# Side-chain choices in a minibinder against a secreted protein

The starting design was a helical minibinder of 74 residues that laid its first and third helices against the strands and loops of its target, a secreted protein. All structures and binding outcomes described here were computed, and none came from an assay.

Target sequence (possibly a single domain): MKLLSSILISCALFSGIAQASSSQAWNEQRQQMLKACLTASQFKNAHARGKPAEFDDQAGMSALLIEGVYPQKHMQQRTGTELCLYDRQHQRAFVSEWSPEAK

Starting binder sequence: SSEDFRERVRRAARRLLKAIRSGMPVEELEKMIEEAAKKLAKEVENEEDEVLVTAYGLILERFIREKKERESSS

Predicted complex (target, then binder):
């Protein structure tokens, strides 16, 4: 009896939160990856470009392009792009230069 | 289509991860990854494909580097 009452009350509270939480939980997972990638980036004003590339759970990795402005004065506010690899299990990001012009 | 191609890239990654974990020699793994990346790169048609193929190579290289370090420490 107490367990059923507790479950129903929790379900009612979670139902309201779950509607926002389902959408918000998805956003929070993307935000965690984005935060890790932006923290790892060298750029000022860094932001994501495009949608993430996802690998399955055996790799446990996602990839995301990051654009921003080189912080060094000699770059004269030139923009650049990085490829961010995000380890989903350990919540760690690693960036590499992404230069389509460097073919 | 592009989705068929991206699934092929993911499948190639899965196969090579199994090989890395199975004790295949590092030199053979490096050759396999290079050959697969070269074939996949020829089929890239857009930025999304290019991101996936580039990420494929970097991810596998990272796993191989970790394997090399583990083996050198032993």
């Amino acid at each position: 009896m107490k367990l059923l009452s507790s479950i129903l009350i929790s379900c009612a509270l979670f139902s309201g939160i779950a509607q926002a939480s389902s959408s918000q939980a998805w956003n929070e997972q993307r935000q965690q990856m984005l935060k890790a990638c932006l923290t790892a980036s060298q750029f000022k004003n860094a932001h994501a470009r495009g949608k993430p590339a996802e690998f399955d759970d055996q790799a446990g990795m996602s990839a995301l392009l990051i654009e921003g402005v080189y912080p060094q004065k000699h770059m004269q506010q030139r923009t650049g792009t990085e490829l961010c690899l995000y380890d989903r299990q350990h919540q760690r990001a690693f960036v590499s230069e992404w230069s389509p012009e460097a073919k | 289509s592009s989705e068929d191609f991206r699934e092929r890239v993911r499948r190639a990654a899965r196969r090579l991860l199994k090989a890395i974990r199975s004790g295949m020699p590092v030199e053979e793994l490096e050759k396999m990854i290079e050959e697969a990346a070269k074939k996949l790169a020829k089929e890239v048609e857009n930025e999304e494909d290019e991101v996936l193929v580039t990420a494929y190579g970097l991810i596998l290289e990272r796993f191989i580097r970790e394997k090399k370090e583990r083996e050198s420490s032993s």

The binder's Ala13, Leu52, Ala55, Tyr56 and Ile59 gathered around Phe55, a loop residue of the target. From helix 1, Arg10, Arg14, Leu17 and Arg21 followed the same loop from Glu54 to Ala59. Helix 3 covered the target's Leu65, Leu83, Leu85, Phe94 and Trp98, while its Glu47 and Glu48 formed salt bridges with target Arg49 and Lys51, respectively.

Each trial mutated the best design so far, called the reference.

## Trial 1. Positions 14 and 59

With leucine in place of Arg14 and methionine in place of Ile59, predicted binding was much weaker than that of the reference. Leu14 still lay against target Gln58 but could not reproduce the arginine's salt bridge to Asp56, which binder Arg10 took up while losing its backbone hydrogen bond to target Glu54. Met59 kept target Phe55 and Met61 and exchanged Leu85 for Ala59.

Binder Phe63 reached target Met61, but Ala13 and Tyr56 came away from Phe55. Either the missing charge or the disturbed packing could have been responsible, and neither mutation was kept.

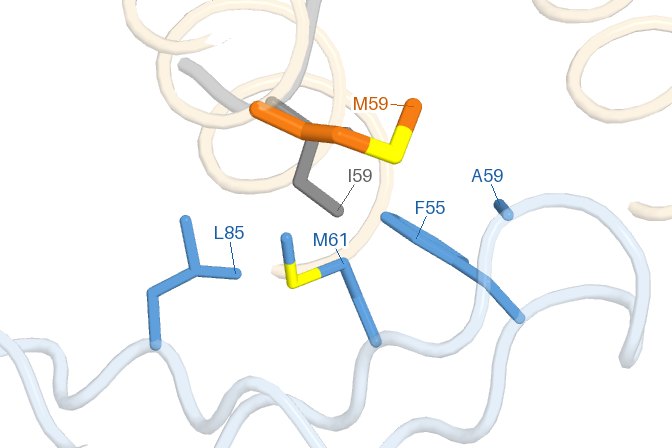
Methionine (orange) in place of Ile59 (gray), with target Phe55, Ala59, Met61 and Leu85 in blue. Each close-up shows one of several predicted models, with close polar atoms joined by dashes; a bond that most other predictions lack is treated as absent in the text.

## Trial 2. Positions 17 and 18

Given asparagine in place of both Leu17 and Lys18, binding was expected to be greatly diminished. In helix 1 of the reference, Leu17 rested on target Ala59 and Lys18 grazed Gln58. The variant could not be placed reliably on the target and was dropped. Asparagine is polar and a poor helix former, so it may have removed a hydrophobic contact and also weakened the helix.

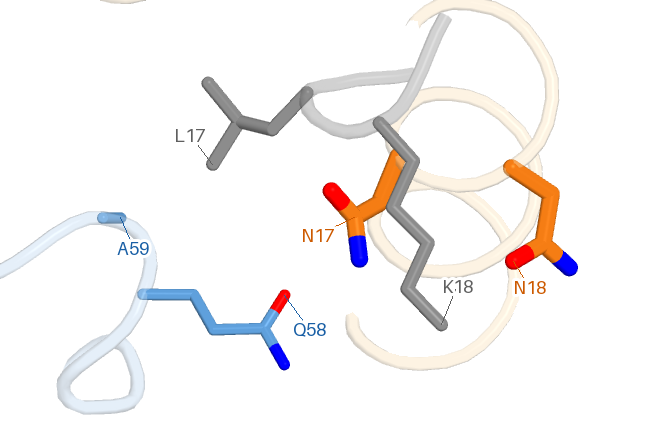
Asparagines in place of Leu17 and Lys18, overlaid on the reference pose beside target Gln58 and Ala59.

## Trial 3. Positions 21 and 48

With histidine in place of Arg21 and leucine in place of Glu48, the modelled hold on the target was looser than the reference's. Arg21 had donated a hydrogen bond to the backbone of target Gln58, whereas the shorter histidine found no lasting partner. Leu48 met target Ala53 but gave up the salt bridge to Lys51. The new packing apparently did not repay the polar losses, and the reference stood.

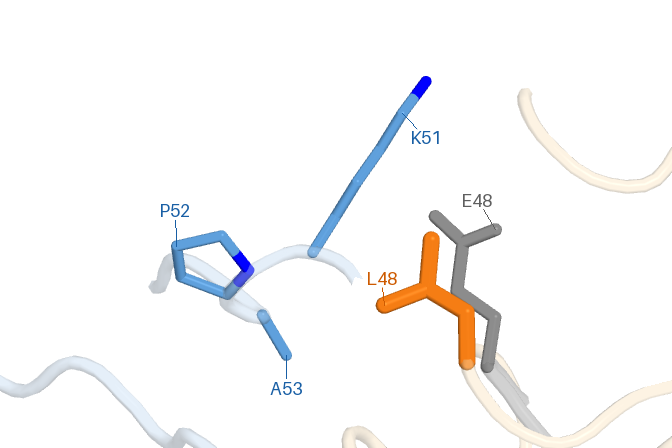
Leucine in place of Glu48, near target Lys51, Pro52 and Ala53.

## Trial 4. Positions 51 and 62

Introducing proline in place of Val51 and valine in place of Arg62 sharply decreased predicted affinity. Val51 had nestled against target Leu65 and Trp98, and Arg62 against Phe94. No dependable binding arrangement emerged for the variant, which was discarded. Proline lacks the amide hydrogen needed for helical hydrogen bonding and may have distorted helix 3, although the valine could also have contributed.

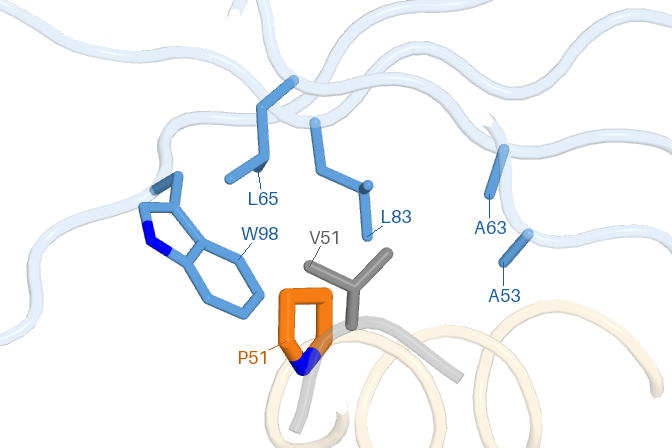
Proline in place of Val51, superimposed on the reference pose near target Leu65, Leu83 and Trp98.

## Trial 5. Position 62

The variant with methionine in place of Arg62 was predicted to be a worse binder than the reference. The side chain left target Phe94 and settled against Met61. Arginine can lay its long chain and flat, charged tip against an aromatic ring, which may have suited this site better than a simple hydrophobic contact. Arg62 was retained.

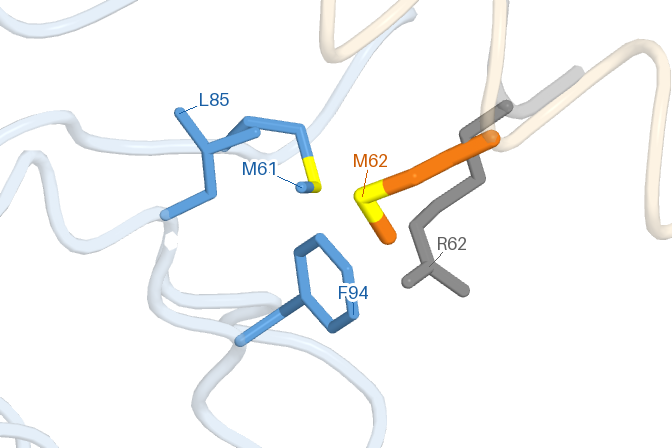
Methionine in place of Arg62, with target Met61, Leu85 and Phe94.

## Trial 6. Position 58

Judged against the reference, isoleucine in place of Leu58 conferred diminished binding in the model. From helix 3, leucine had brushed target Leu83, Leu85 and Ser96, while isoleucine made fuller contact with Leu85 alone. These contacts did not readily explain the decline, though branching next to the backbone makes isoleucine less favorable in a helix. Leucine stayed.

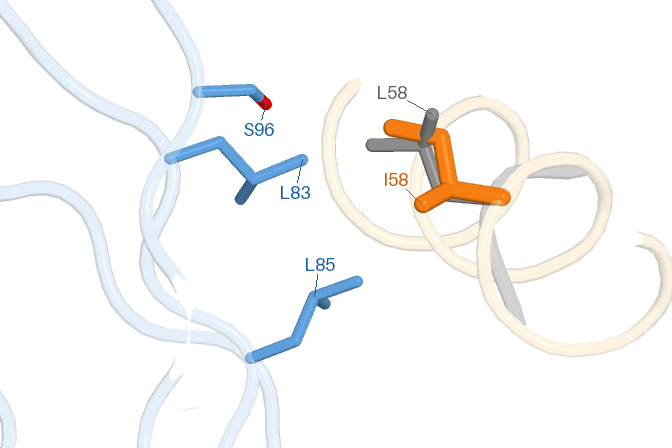
Isoleucine in place of Leu58, facing target Leu83, Leu85 and Ser96.

## Trial 7. Positions 14 and 47

For glutamine in place of Arg14 and lysine in place of Glu47, computed binding was far weaker than that of the reference. The original residues had formed salt bridges with target Asp56 and Arg49, respectively, and Glu47 had also leaned on Leu65. The variant's position on the target was uncertain. Removing one charge and reversing the other plausibly undid the pairing on both helices, and neither mutation went forward.

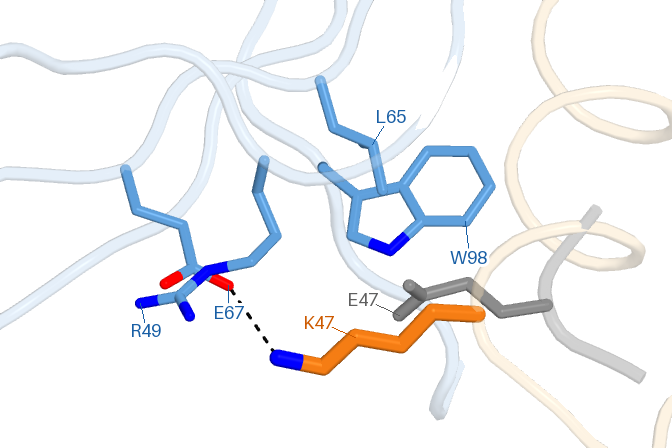
Lysine in place of Glu47, with target Arg49, Leu65, Glu67 and Trp98.

## Trial 8. Positions 14 and 47

Given methionine in place of Arg14 and aspartate in place of Glu47, expected binding was greatly reduced. Again no reliable complex emerged, and the reference stood. Methionine offered no charge to target Asp56. Aspartate kept the negative charge but, being one methylene shorter than glutamate, may have reached target Arg49 and Leu65 poorly. The two effects could not be separated.

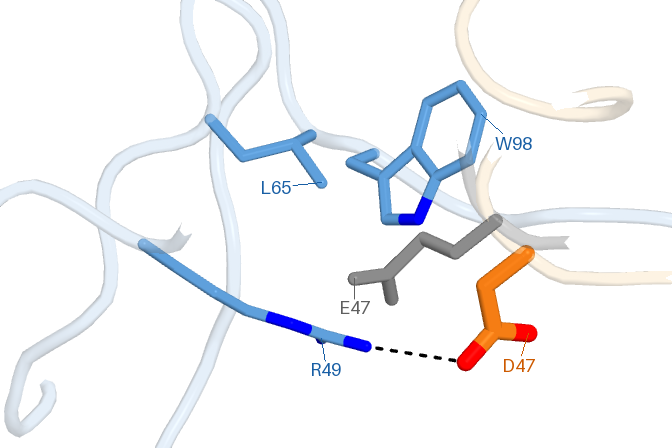
Aspartate in place of Glu47, with target Arg49, Leu65 and Trp98.

## Trial 9. Position 52

With glutamate in place of Leu52, the predicted hold on the target was firmer than the reference's. Leucine had touched target Ala53 and Phe55, and glutamate kept only Phe55. In helix 1, however, Arg10 gained contact with target Phe55, and Leu17 with Gln58. The local contacts did not explain the gain, which may have come from helix 1 settling against the loop. This variant became the reference.

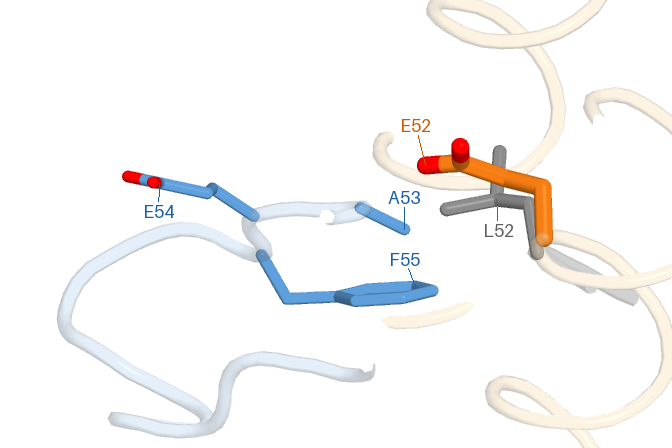
Glutamate in place of Leu52, beside target Ala53, Glu54 and Phe55.

## Trial 10. Position 21

Introducing lysine in place of Arg21 left predicted affinity about unchanged. The hydrogen bond to the backbone of target Gln58 gave way to a glancing contact. That bond therefore seemed dispensable, at least when a long, positive side chain remained. The reference kept its arginine.

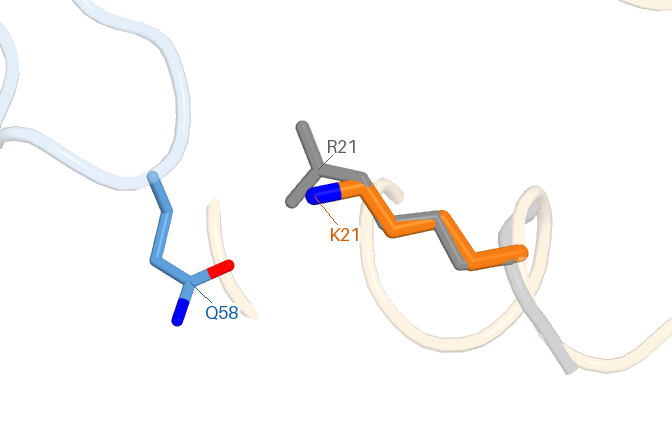
Lysine in place of Arg21, near target Gln58.

## Trial 11. Positions 50 and 54

The variant with arginine in place of Glu50 and valine in place of Thr54 was modelled as a far worse binder than the reference. In helix 3, Arg50 preserved the contacts with target Trp98 and Pro100, added Ala102, and hydrogen-bonded to the backbone of Ser99, Pro100 and Glu101. Val54, like threonine, lay against target Leu83 and Trp98.

The binder as a whole shifted, however, taking Arg10 and Ala13 off target Phe55 and Leu17 off Ala59. New bonds at one site seemed to have come at the expense of packing elsewhere. Both mutations were dropped.

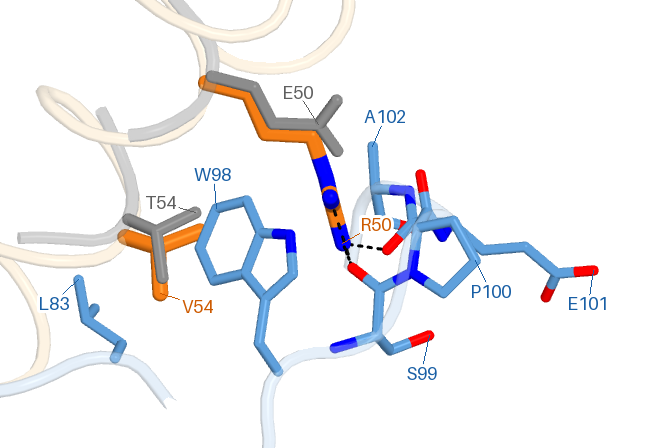
Arginine in place of Glu50 and valine in place of Thr54, with target Leu83 and Trp98 through Ala102.

## Trial 12. Positions 3 and 17

Relative to the reference, phenylalanine in place of Glu3 and valine in place of Leu17 conferred much poorer predicted binding. Position 3, early in helix 1, had no persistent target contact in either form. Leu17 had rested on target Gln58 and Ala59, but valine only skimmed Gln58, and binder Glu52 and Tyr56 lost target Phe55. Shorter reach at position 17 was a likely cause, though an indirect effect of Phe3 remained possible. Neither was kept.

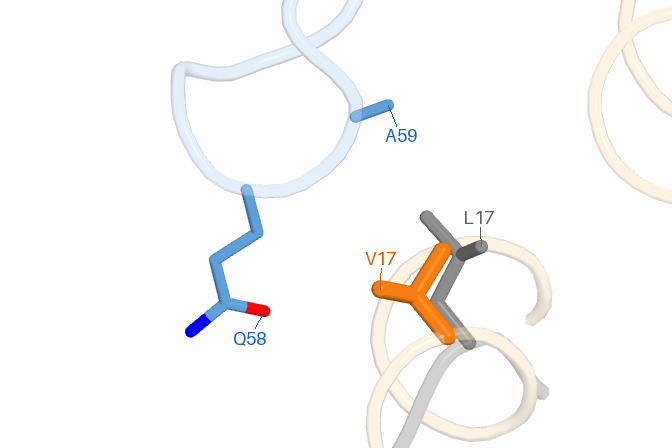
Valine in place of Leu17, beside target Gln58 and Ala59.

## Trial 13. Positions 10 and 50

With leucine in place of Arg10 and arginine in place of Glu50, computed binding was weaker than that of the reference. Leu10 kept target Phe55 but lost the hydrogen bond to the Glu54 backbone, which binder Arg6 supplied instead. Arg50 held target Trp98, traded Pro100 for Ala102 and bonded to the Ser99 backbone.

Meanwhile, binder Ala13 and Glu52 parted from Phe55. Both Arg50 variants thus lost packing around this ring, a possible shared cause, although each carried a second mutation. The reference stood.

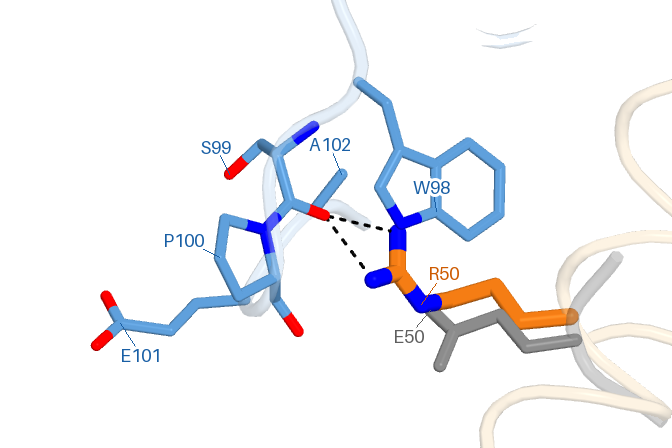
Arginine in place of Glu50, alongside target Trp98 through Ala102.

## Trial 14. Positions 21 and 47

Given serine in place of Arg21 and tyrosine in place of Glu47, binding was expected to fall steeply. The variant had no well-defined placement and was set aside. Serine was probably too short to reach the backbone of target Gln58, and tyrosine could not replace the salt bridge to Arg49. Every replacement of Glu47 had left the pose uncertain, suggesting an important role, though it was never mutated alone.

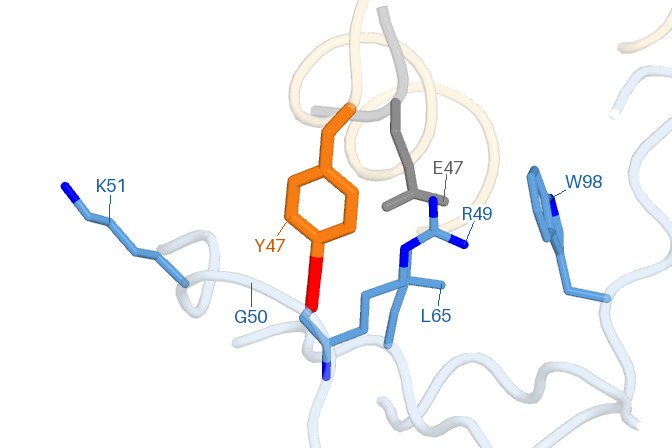
Tyrosine in place of Glu47, near target Arg49, Lys51, Leu65 and Trp98.

## Trial 15. Positions 18 and 56

With serine in place of Lys18 and phenylalanine in place of Tyr56, the modelled hold on the target was firmer than the reference's. Serine formed a hydrogen bond with target Gln58, which lysine had scarcely reached. Phe56 maintained the aromatic contact with target Phe55 without tyrosine's hydroxyl.

Either mutation could have helped, and the pair came out ahead even though binder Arg10 lost its bond to target Glu54 and binder Arg6 approached the like charge of target Lys51. Both joined Glu52 in the new reference.

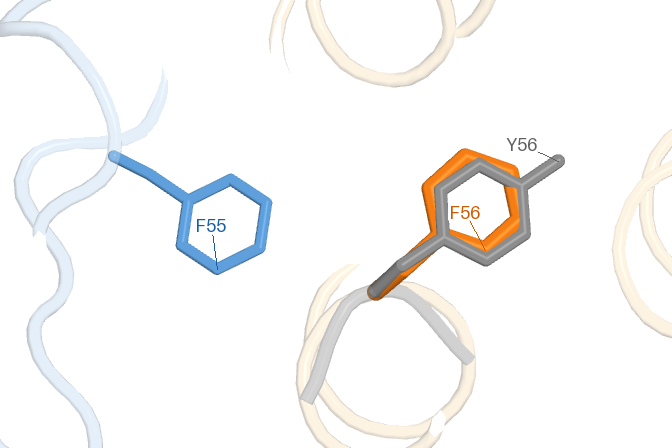
Phenylalanine in place of Tyr56, beside target Phe55.

## Trial 16. Positions 50 and 52

Introducing leucine in place of Glu50 and tryptophan in place of Glu52 increased predicted affinity. In this reference Glu50 lay against target Trp98 alone, whereas leucine covered Pro100 as well. Trp52 spread across target Ala53, Glu54 and Phe55, where glutamate had met only Phe55.

Binder Val9 took over from Arg10 against Phe55, and Arg14 added packing with target Asp56 and a backbone hydrogen bond to Gln58. Broader nonpolar coverage of both loops plausibly explained the gain, though neither mutation could be credited alone. Both were kept.

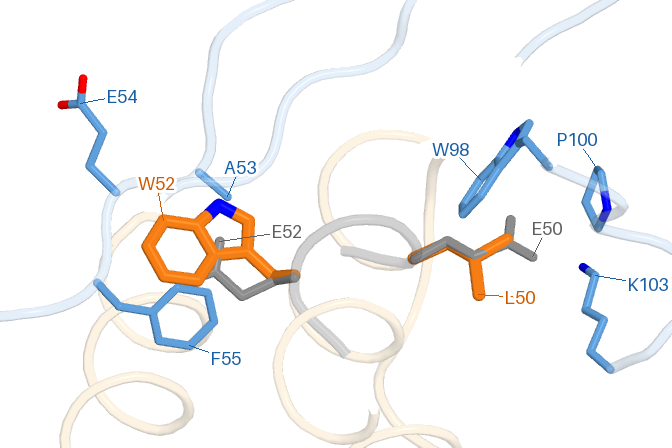
Leucine in place of Glu50 and tryptophan in place of Glu52, with target Ala53, Glu54, Phe55, Trp98 and Pro100.

## The final design

The best design came from trial 16 and was predicted to bind far better than the start, with a confidently modelled interface. It differed from the start by Ser18, Leu50, Trp52 and Phe56.

Final binder sequence: SSEDFRERVRRAARRLLSAIRSGMPVEELEKMIEEAAKKLAKEVENEEDLVWVTAFGLILERFIREKKERESSS

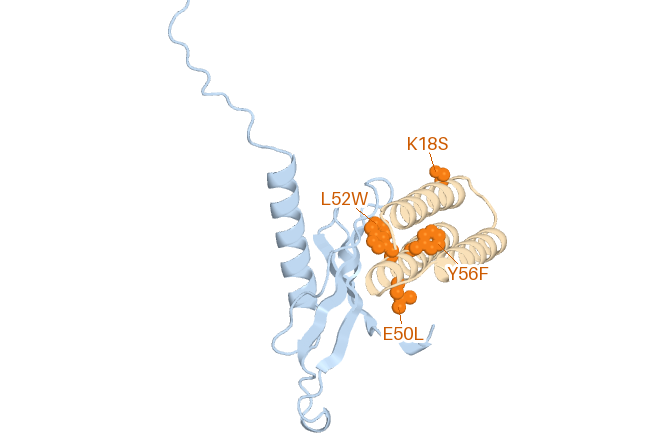
The final complex, with the target in pale blue, the binder in pale orange and side chains that differ from the start as orange spheres.

## What this target wanted from a binder

The predictions favored a nonpolar enclosure for target Phe55, built from the binder's small Val9, Ala13 and Ala55 and its larger Trp52, Phe56 and Ile59. Position 52 did not strictly require a hydrophobic residue, since glutamate had outperformed leucine. Helix 3 covered the neighboring surface, with Leu50, Val51 and Thr54 around target Trp98, leucine rather than isoleucine at position 58, and arginine rather than methionine at position 62.

Around this packing, the favored designs paired binder Arg14, Glu47 and Glu48 with target Asp56, Arg49 and Lys51. At target Gln58 they placed a leucine from position 17, a small hydrogen-bonding residue from position 18 and a long, positive residue from position 21.

The predictions argued against variants that removed those salt bridges, shortened Leu17 or put poor helix formers into the contact helices, although this evidence came from paired mutations. They also disfavored new hydrogen bonds gained while the packing around target Phe55 was loosened.